# Mutating an antibody Fv against a Sphingomonas HTH HARE-type domain

An arginine on one of the target's strands lies where the antibody's two chains meet, with an acidic side chain from each beside it and a binder arginine close by. The rest of the site spreads over neighbouring helices and loops. The target is the HTH HARE-type domain-containing protein of Sphingomonas sp. Leaf208, or possibly one domain of it.

Target sequence: MLDGCGTDNRNDLLIIAIEALLESGKYTGRDIVSAAVALGFKASHAGAILNANRGGNPARHRWQRGVEGVYYLHPVKMAA

Starting Fv: VH: QVQLLESGAELARPGASVKLSCKASGYTFTDYSIQWVRQRPGQGLEWIGAIEPQYGRPRYSQKFKGKATLTADTSSSTASMQLSSLASEDSAVYYCARDIDEDDYWGQGTSVTVSS VL: DIQMTQSPSSLSASLGGKVTITCKANQDILDGVAWYQHKPGKGPRLLIYYEPRRASGISSRFSGSGSGRDYSFSISNLEPEDAATYYCLQTLDGHETFGGGTKLEIK

The two are predicted to dock like this:
């Protein structure tokens, strides 16, 4: 997914990587940042991106942090 | 402007319960979690837990499981913390804060005094 | 829950000087450290929201560094208003943990 991407924006690459991970399940911040580091990102950059896109509004935020501190993607909603 | 307005001081006897509130304004309440922190006299800050208001999902420090119960009422934009089975060790100032994203917003703190 | 050991518990420093405060975690926390300033009668104030990134509006006199388990926070060119208690916070896991605090006096 990240290789051959047309973007050189590392923020966008991190978002893509985190979303891909969260499609497979719910993960702690440790799991997510560790996965990003394994892909060659700095931990601080991954943590900042994780925080910046966290929130309760699916129109504005990509994921939320919930029970026991695990992150999850907002559920896909049916188009109105 | 973002504001977190905490409820007033509480005086309680040992064994009682109290409910503290934190009313949010100036932003969409369900966009951010609310965190709770306490400071006992002469002690440092202690993280109690946080609540995700969209679905009412709390998380707790291990120390405060069974002591604190976090809820959120989206219709009033209010987060609440109930403290149960109060003891003198629970006398503290209790803060609510919005989950951070580069900005930082805290209430002024609510004093809880537990005396026999 | 992750344990954070902060040192020193207190220190005194002169105006215009520099101080450094440390926090050590009992496991790797992957730069997931925040730093707060707390003055009596006020709520805490966020300085560093994810090591080493400063919060909005925070002066470059405040800086963080470190990796793994060992993190540092420095204040340069000390001013009278820097007298406060400072705390690190582990922010990586959902069960966050404060360090014990460092009381800074300015003399």
């Amino acid at each position: 997914m990240l290789d051959g991407c047309g973007t050189d924006n590392r923020n966008d690459l991190l978002i893509i990587a985190i979303e891909a991970l969260l499609e497979s399940g719910k993960y702690t911040g440790r799991d997510i940042v560790s996965a990003a580091v394994a892909l060659g990102f700095k931990a601080s950059h991954a943590g900042a991106i994780l925080n910046a896109n966290r929130g309760g509004n699916p129109a504005r935020h990509r994921w939320q942090r919930g029970v026991e501190g695990v992150y999850y993607l907002h559920p896909v909603k049916m188009a109105a | 402007q973002v504001q977190l307005l905490e409820s007033g001081a509480e005086l309680a006897r040992p064994g009682a319960s109290v409910k503290l509130s934190c009313k949010a304004s100036g932003y969409t309440f369900t966009d951010y979690s609310i965190q709770w922190v306490r400071q006992r006299p002469g002690q440092g800050l202690e993280w109690i837990g946080a609540i995700e208001p969209q679905y009412g999902r709390p998380r707790y420090s291990q120390k405060f499981k069974g002591k604190a119960t976090l809820t959120a009422d989206t219709s009033s934009s209010t987060a609440s913390m109930q403290l149960s089975s109060l003891a003198s060790e629970d006398s503290a100032v209790y803060y609510c804060a919005r989950d951070i994203d580069e900005d930082d917003y805290w209430g002024q703190g609510t004093s809880v005094t537990v005396s026999s | 829950d992750i344990q954070m050991t902060q040192s020193p518990s207190s220190l005194s420093a002169s105006l215009g000087g520099k101080v450094t405060i440390t926090c050590k975690a009992n496991q790797d926390i992957l730069d997931g450290v925040a730093w707060y300033q707390h003055k009596p009668g006020k709520g805490p104030r966020l300085l560093i929201y994810y090591e080493p990134r400063r919060a909005s509006g925070i002066s470059s006199r405040f800086s963080g560094s470190g990796s793994g388990r060992d993190y540092s926070f420095s204040i340069s060119n000390l001013e009278p208003e820097d007298a406060a208690t400072y705390y690190c916070l582990q922010t990586l896991d959902g069960h966050e943990t404060f360090g014990g605090g460092t009381k800074l006096e300015i003399k």

The structures and binding effects described here all come from computation, and none is an experimental observation. Numbering is sequential along each chain. Binder residues carry VH or VL, while bare names, such as R65 for that strand arginine, belong to the target. Each round mutates the parent, meaning the best design so far.

## Round 1: VH R59S, VL D28Y, VL Y50S

With VH R59S, VL D28Y and VL Y50S, predicted affinity is lower. In the parent, VH R59 lies against the like-charged R65, VL D28 makes a backbone hydrogen bond to R30, and VL Y50 covers S44 and G47. Losing that ring may outweigh any relief of repulsion, but the variant cannot be placed reliably.

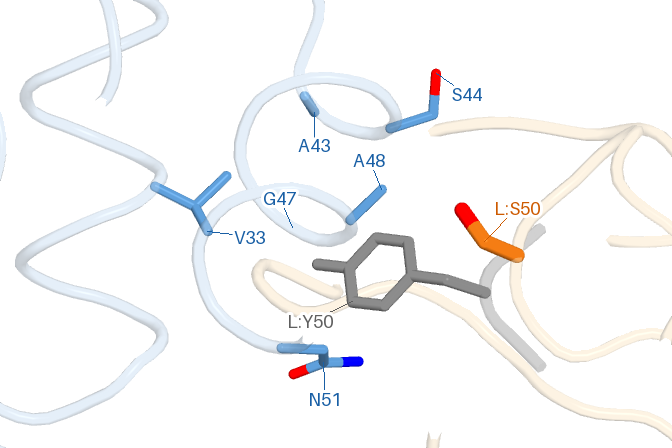
VL Y50S overlaid on the parent's pose near S44 and G47, with the old side chain gray, the new one orange and target residues blue. In every panel, a dashed line is a polar contact in that particular model; the text counts only contacts that most of the models share.

## Round 2: VH R57Y, VL Y49T

VH R57Y with VL Y49T is far inferior by the score. VH R57 in CDR-H2 rests on V67, while the framework residue VL Y49 only grazes A48 and N51. No dependable complex emerges to show which change hurts.

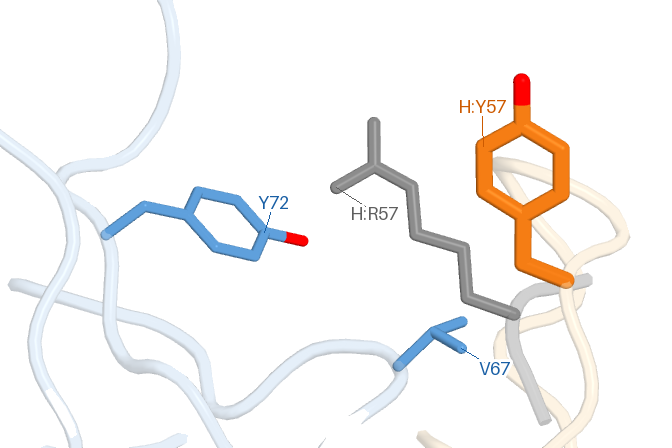
VH R57Y beside target V67 and Y72.

## Round 3: VL L30Q, VL D31A, VL L92D

Combining VL L30Q, VL D31A and VL L92D sends predicted affinity far lower. The two leucines cover the helix around R30 and V33, and VL D31 hydrogen-bonds to the S44 backbone. The new pose is uncertain, but polar replacements probably suit this nonpolar packing poorly, and alanine cannot keep the hydrogen bond.

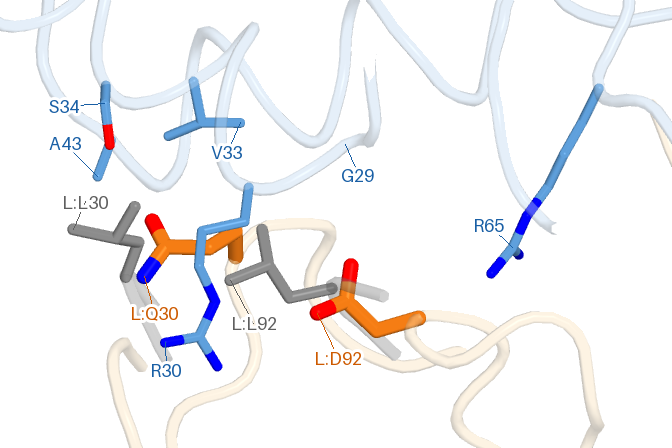
VL L30Q and VL L92D near target G29, R30, V33 and S34.

## Round 4: VL L30V, VL T91G

Predicted affinity is much lower for VL L30V plus VL T91G. VL L30 spans R30, V33 and S34, whereas VL T91 just brushes R65. Valine may fall short of the helix and glycine may loosen CDR-L3, though there is no trustworthy structure to check.

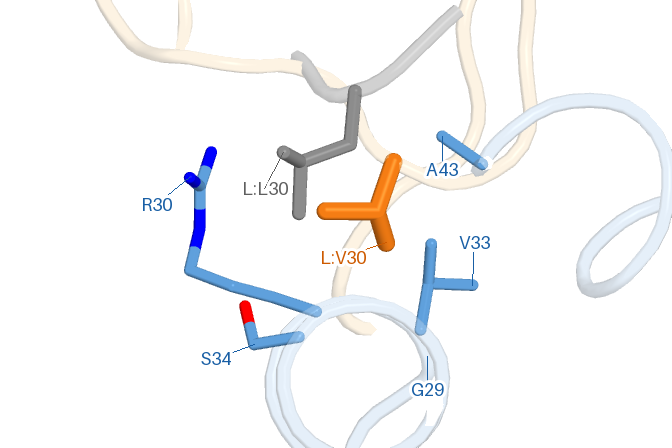
VL L30V overlaid on the parent's pose at target R30, V33 and S34.

## Round 5: VL E51Q, VL E96K

The pair VL E51Q and VL E96K is far inferior by the score. VL E51 hardly meets S44, but VL E96 forms a salt bridge with R65. A lysine there would plausibly repel the arginine, although the variant's placement is unresolved.

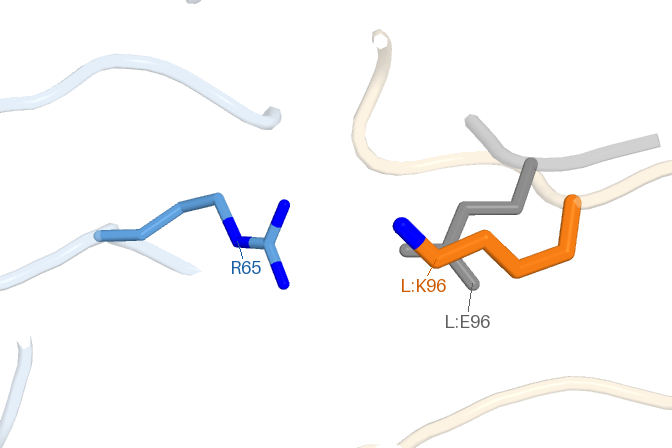
VL E96K beside target R65.

## Round 6: VH D101T, VL D28Y

VH D101T and VL D28Y together give much lower predicted affinity. VH D101 only skims N51, and VL D28 bonds to R30 through backbone, which tyrosine could in principle do too. These contacts do not explain the loss, and the variant has no settled pose.

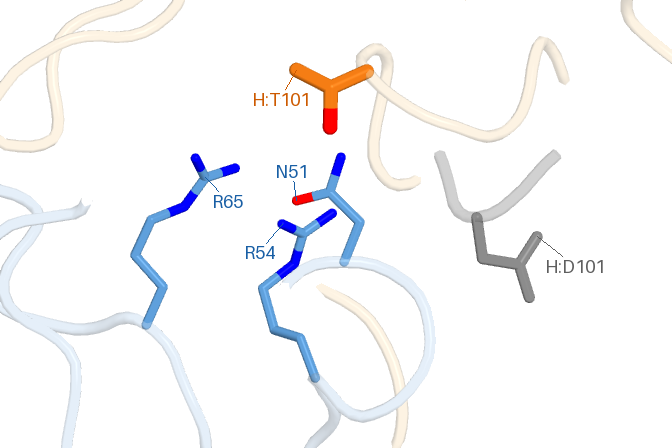
VH D101T overlaid on the parent's pose near target N51, R54 and R65.

## Round 7: VH E52R, VL E51Y

By the score, VH E52R with VL E51Y is far inferior. VH E52 sits against Q64, and VL E51 is at the fringe of S44. Both mutations add bulk and remove negative charge, which may disagree with an arginine-rich site, but the new contacts are unknown.

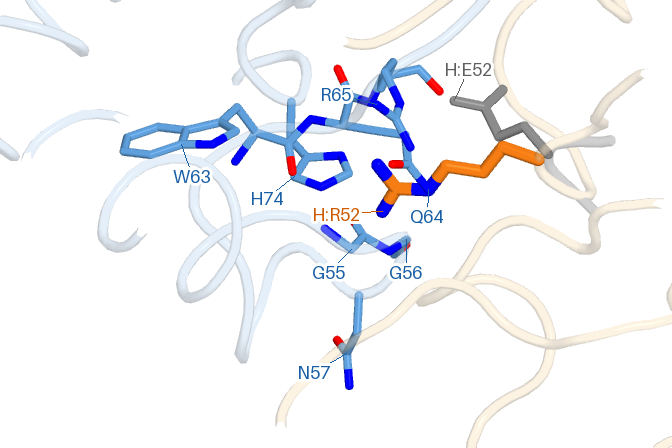
VH E52R near target G56, N57, Q64 and R65.

## Round 8: VH P58T, VH D101S, VL R53F

Predicted affinity is higher with VH P58T, VH D101S and VL R53F, and all three pass into the new parent. VL R53 hydrogen-bonds to the S44 backbone and touches A48; phenylalanine gives up the bond and lies against both residues. A flat ring plausibly suits this helix face of small side chains.

The two VH positions stay peripheral, but nearby VH E52 gains a hydrogen bond to Q64, and VH R57 leaves the like-charged K26 to bond with Y72. VL Y50 loses its contact with S44. No single mutation can take the credit.

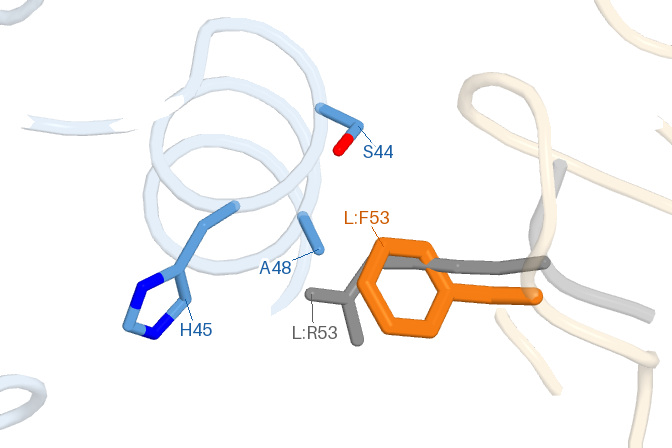
VL R53F beside target S44, H45 and A48.

## Round 9: VH D99N, VH S101A

VH D99N with VH S101A is inferior to the new parent by the score. The salt bridge from VH D99 to R54 dwindles to a glancing contact, and VH A101 loses the serine's light touch on N51. VH E102 picks up N51, while VL L92 slips off V33. The lost charge pair seems the likeliest cost.

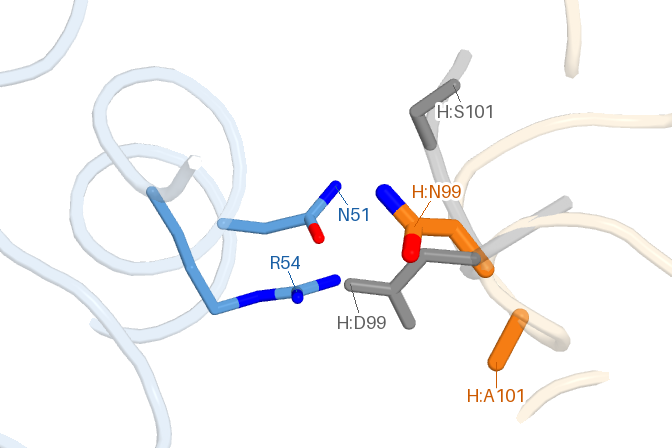
VH D99N and VH S101A near target N51 and R54.

## Round 10: VH E52D, VH S101T

After VH E52D and VH S101T, predicted affinity is far lower. VH E52 hydrogen-bonds to Q64 and Y72, whereas the shorter aspartate reaches neither and rests on V67. VH T101 grazes R65 instead of N51. VH D31 also loses R60 and H61 while finding other contacts, so these conservative changes appear to shift how VH sits.

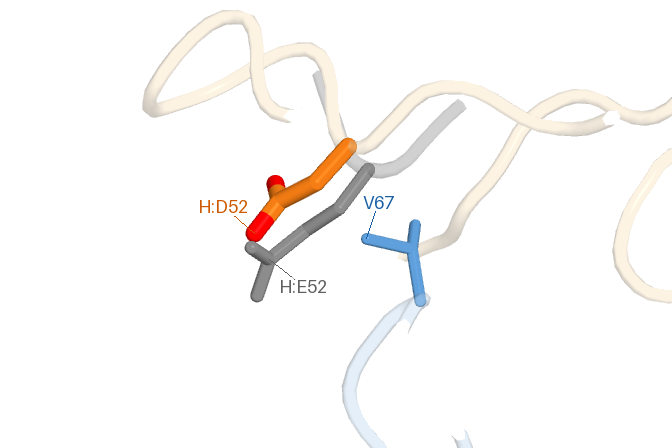
VH E52D near target V67, with the parent overlaid on the new pose.

## Round 11: VL D28Y, VL Y50A

VL D28Y paired with VL Y50A is far inferior by the score. VL D28 still bonds to R30, and VL Y50 now lies across G47, A48 and N51. Glycine leaves room for a ring to approach the helix closely, room that alanine probably cannot fill. With no reliable pose, however, VL D28Y is equally suspect.

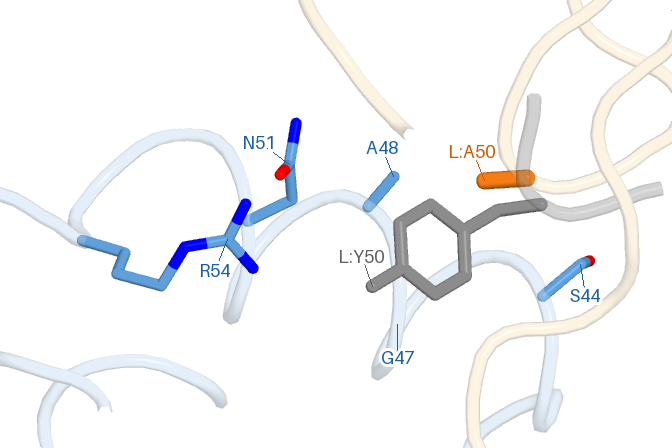
VL Y50A overlaid on the parent's pose at target G47, A48 and N51.

## Round 12: VH R57W, VL L30S, VL D93Q

Predicted affinity drops sharply with VH R57W, VL L30S and VL D93Q. The parent has VH R57 on V67 and Y72, VL L30 on the V33 helix, and VL D93 salt-bridged to R30. Disturbing both ends of the site may be too much, and the variant finds no convincing position.

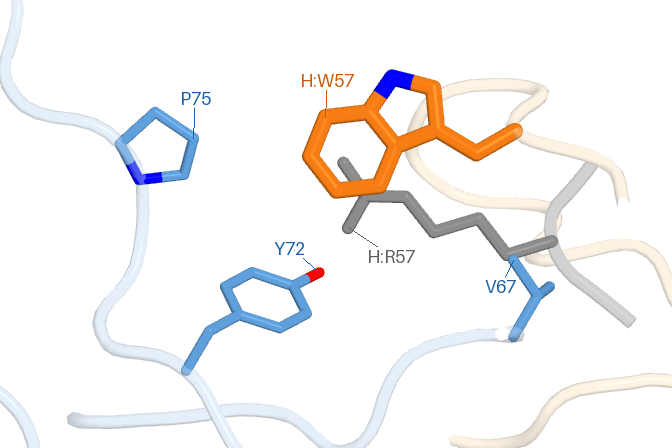
VH R57W near target V67, Y72 and P75.

## Round 13: VH R57T, VL G94P

VH R57T with VL G94P is superior by the score and becomes the parent. Threonine gives up the arginine's hold on Y72 and fits against G66 and V67. Proline turns the glycine's faint contacts with E68 and G69 into packing, and may stiffen CDR-L3.

VH Q54 and VH Y55 also settle onto G56 and Q64, respectively, while VH E52 and VH I100 lose hydrogen bonds. A closer fit around this strand region apparently outweighs those bonds.

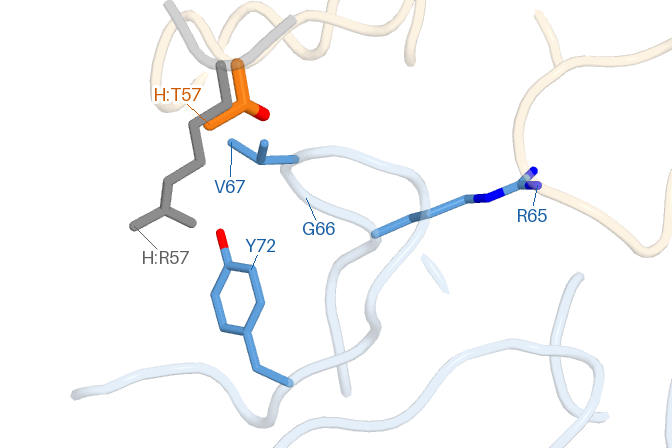
VH R57T beside target G66, V67 and Y72.

## Round 14: VL Y49R, VL Y50R

Introducing VL Y49R and VL Y50R makes predicted affinity much lower. VL R49 loses the tyrosine's slight contact with A48, and VL R50 keeps G47 but trades A48 and N51 for S44. VL D31 loses its hold on A43 and the S44 backbone. Flexible cations seem poor substitutes for rings on this uncharged patch.

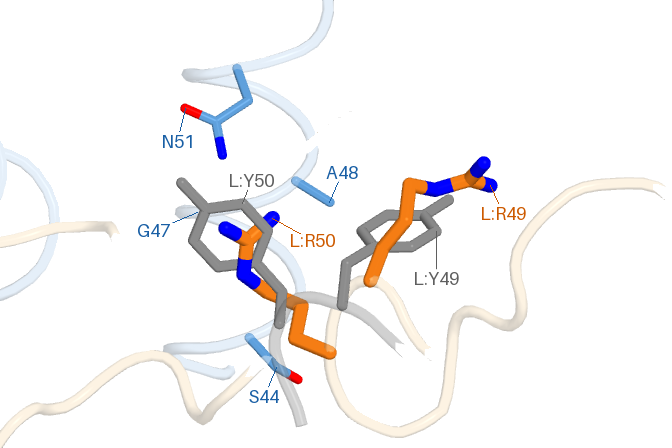
VL Y49R and VL Y50R near target S44, G47, A48 and N51.

## Round 15: VH R59Y, VL Y50H

The variant carrying VH R59Y and VL Y50H is far inferior by the score. It replaces the arginine lying against R65 and puts a smaller, more polar ring at the position covering G47, A48 and N51. Either could cost packing, but the modelled complex is too uncertain to say.

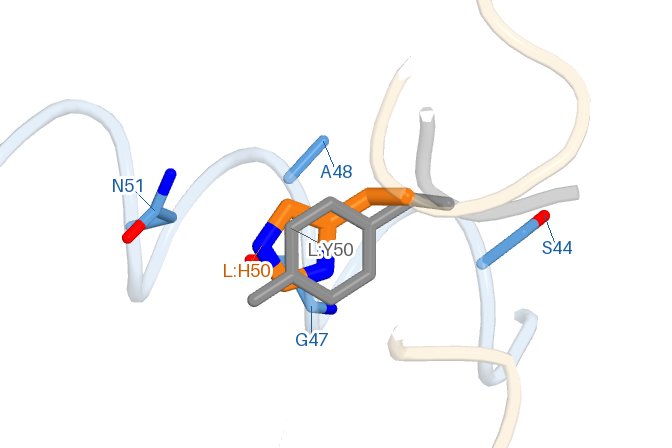
VL Y50H near target G47, A48 and N51.

## Round 16: VH S101M, VL I29E, VL D93E

For VH S101M, VL I29E and VL D93E, predicted affinity is far lower. VH S101 and VL I29 scarcely reach N51 and R30, respectively, while VL D93 pairs with R30. No clear pose results. An isoleucine at this point in CDR-L1 usually anchors the loop inward, so a charge there may deform it.

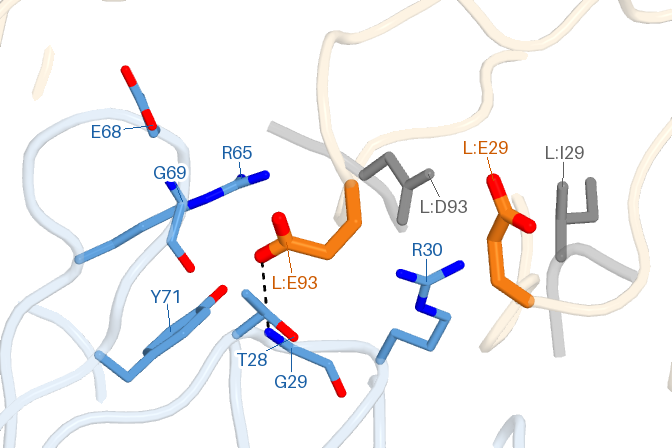
VL D93E and VL I29E near target G29, R30 and R65.

## Round 17: VH S33A, VL E96Y

VH S33A and VL E96Y give higher predicted affinity, and both are kept. VH A33 brushes R54 just as the serine does, and VL Y96 replaces the salt bridge to R65 with a marginal contact. At R30, VL Q27 gains a hydrogen bond as VL D93 loses its salt bridge, and VL L30 leaves S34. The contacts do not readily explain the gain, but they suggest those salt bridges are dispensable here.

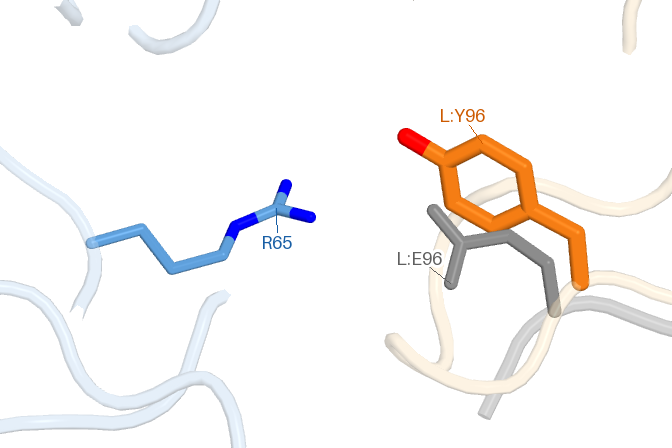
VL E96Y beside target R65.

## Round 18: VH T57M, VL Q27L, VL Y50D

With VH T57M, VL Q27L and VL Y50D, the design is far inferior by the score. Methionine may fit G66 and V67 less snugly, leucine cannot keep the side-chain hydrogen bond to R30, and aspartate removes the ring from G47, A48 and N51. Without a credible pose, these remain possibilities.

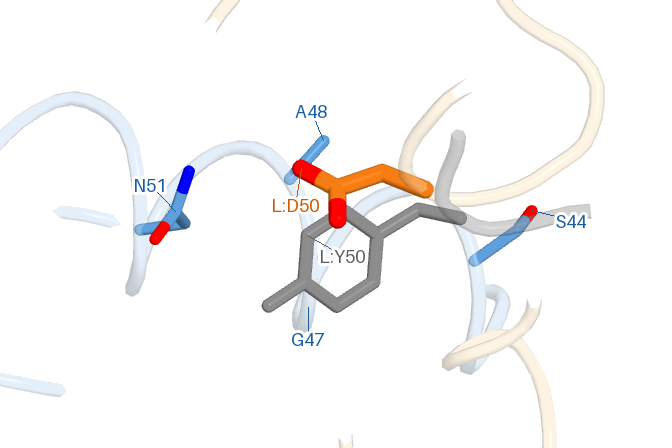
VL Y50D overlaid on the parent's pose at target G47, A48 and N51.

## The final design

The best design comes from round 17 and is far superior to the start by the score, with a confidently predicted interface. It carries VH S33A, VH R57T, VH P58T, VH D101S, VL R53F, VL G94P and VL E96Y.

Final Fv: VH: QVQLLESGAELARPGASVKLSCKASGYTFTDYAIQWVRQRPGQGLEWIGAIEPQYGTTRYSQKFKGKATLTADTSSSTASMQLSSLASEDSAVYYCARDISEDDYWGQGTSVTVSS VL: DIQMTQSPSSLSASLGGKVTITCKANQDILDGVAWYQHKPGKGPRLLIYYEPFRASGISSRFSGSGSGRDYSFSISNLEPEDAATYYCLQTLDPHYTFGGGTKLEIK

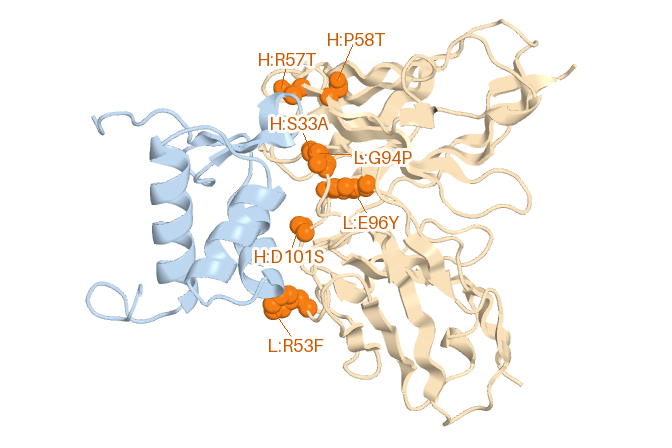
The whole final complex, with the target pale blue, the binder pale orange and side chains that differ from the start as orange spheres.

## What this target wants

Every round changes several residues, so preferences at single positions are inferences. On the helices, the predictions favor aromatic and nonpolar cover: VL Y50 and VL F53 over the face from S44 to N51, and VL L30 and VL L92 by R30 and V33. Hydrogen bonds border that packing, from VL D31 to the S44 backbone and from VL Q27 and VL D28 to R30.

At the loop arginines they favor acids, with VH D99 and VH E52 pairing with R54, and VH D31, never mutated, with R60. From G66 to G69 they favor compact residues, VH T57 and VL P94. R65 does not appear to need a salt bridge, since tyrosine is accepted at VL 96.

The predictions argue against replacing VL Y50, shortening VL L30 or making it polar, neutralizing VH D99, and shortening VH E52 or reversing its charge. Designs with tyrosine at VL 28, lysine at VL 96, or an aromatic or methionine at VH 57 also fare poorly.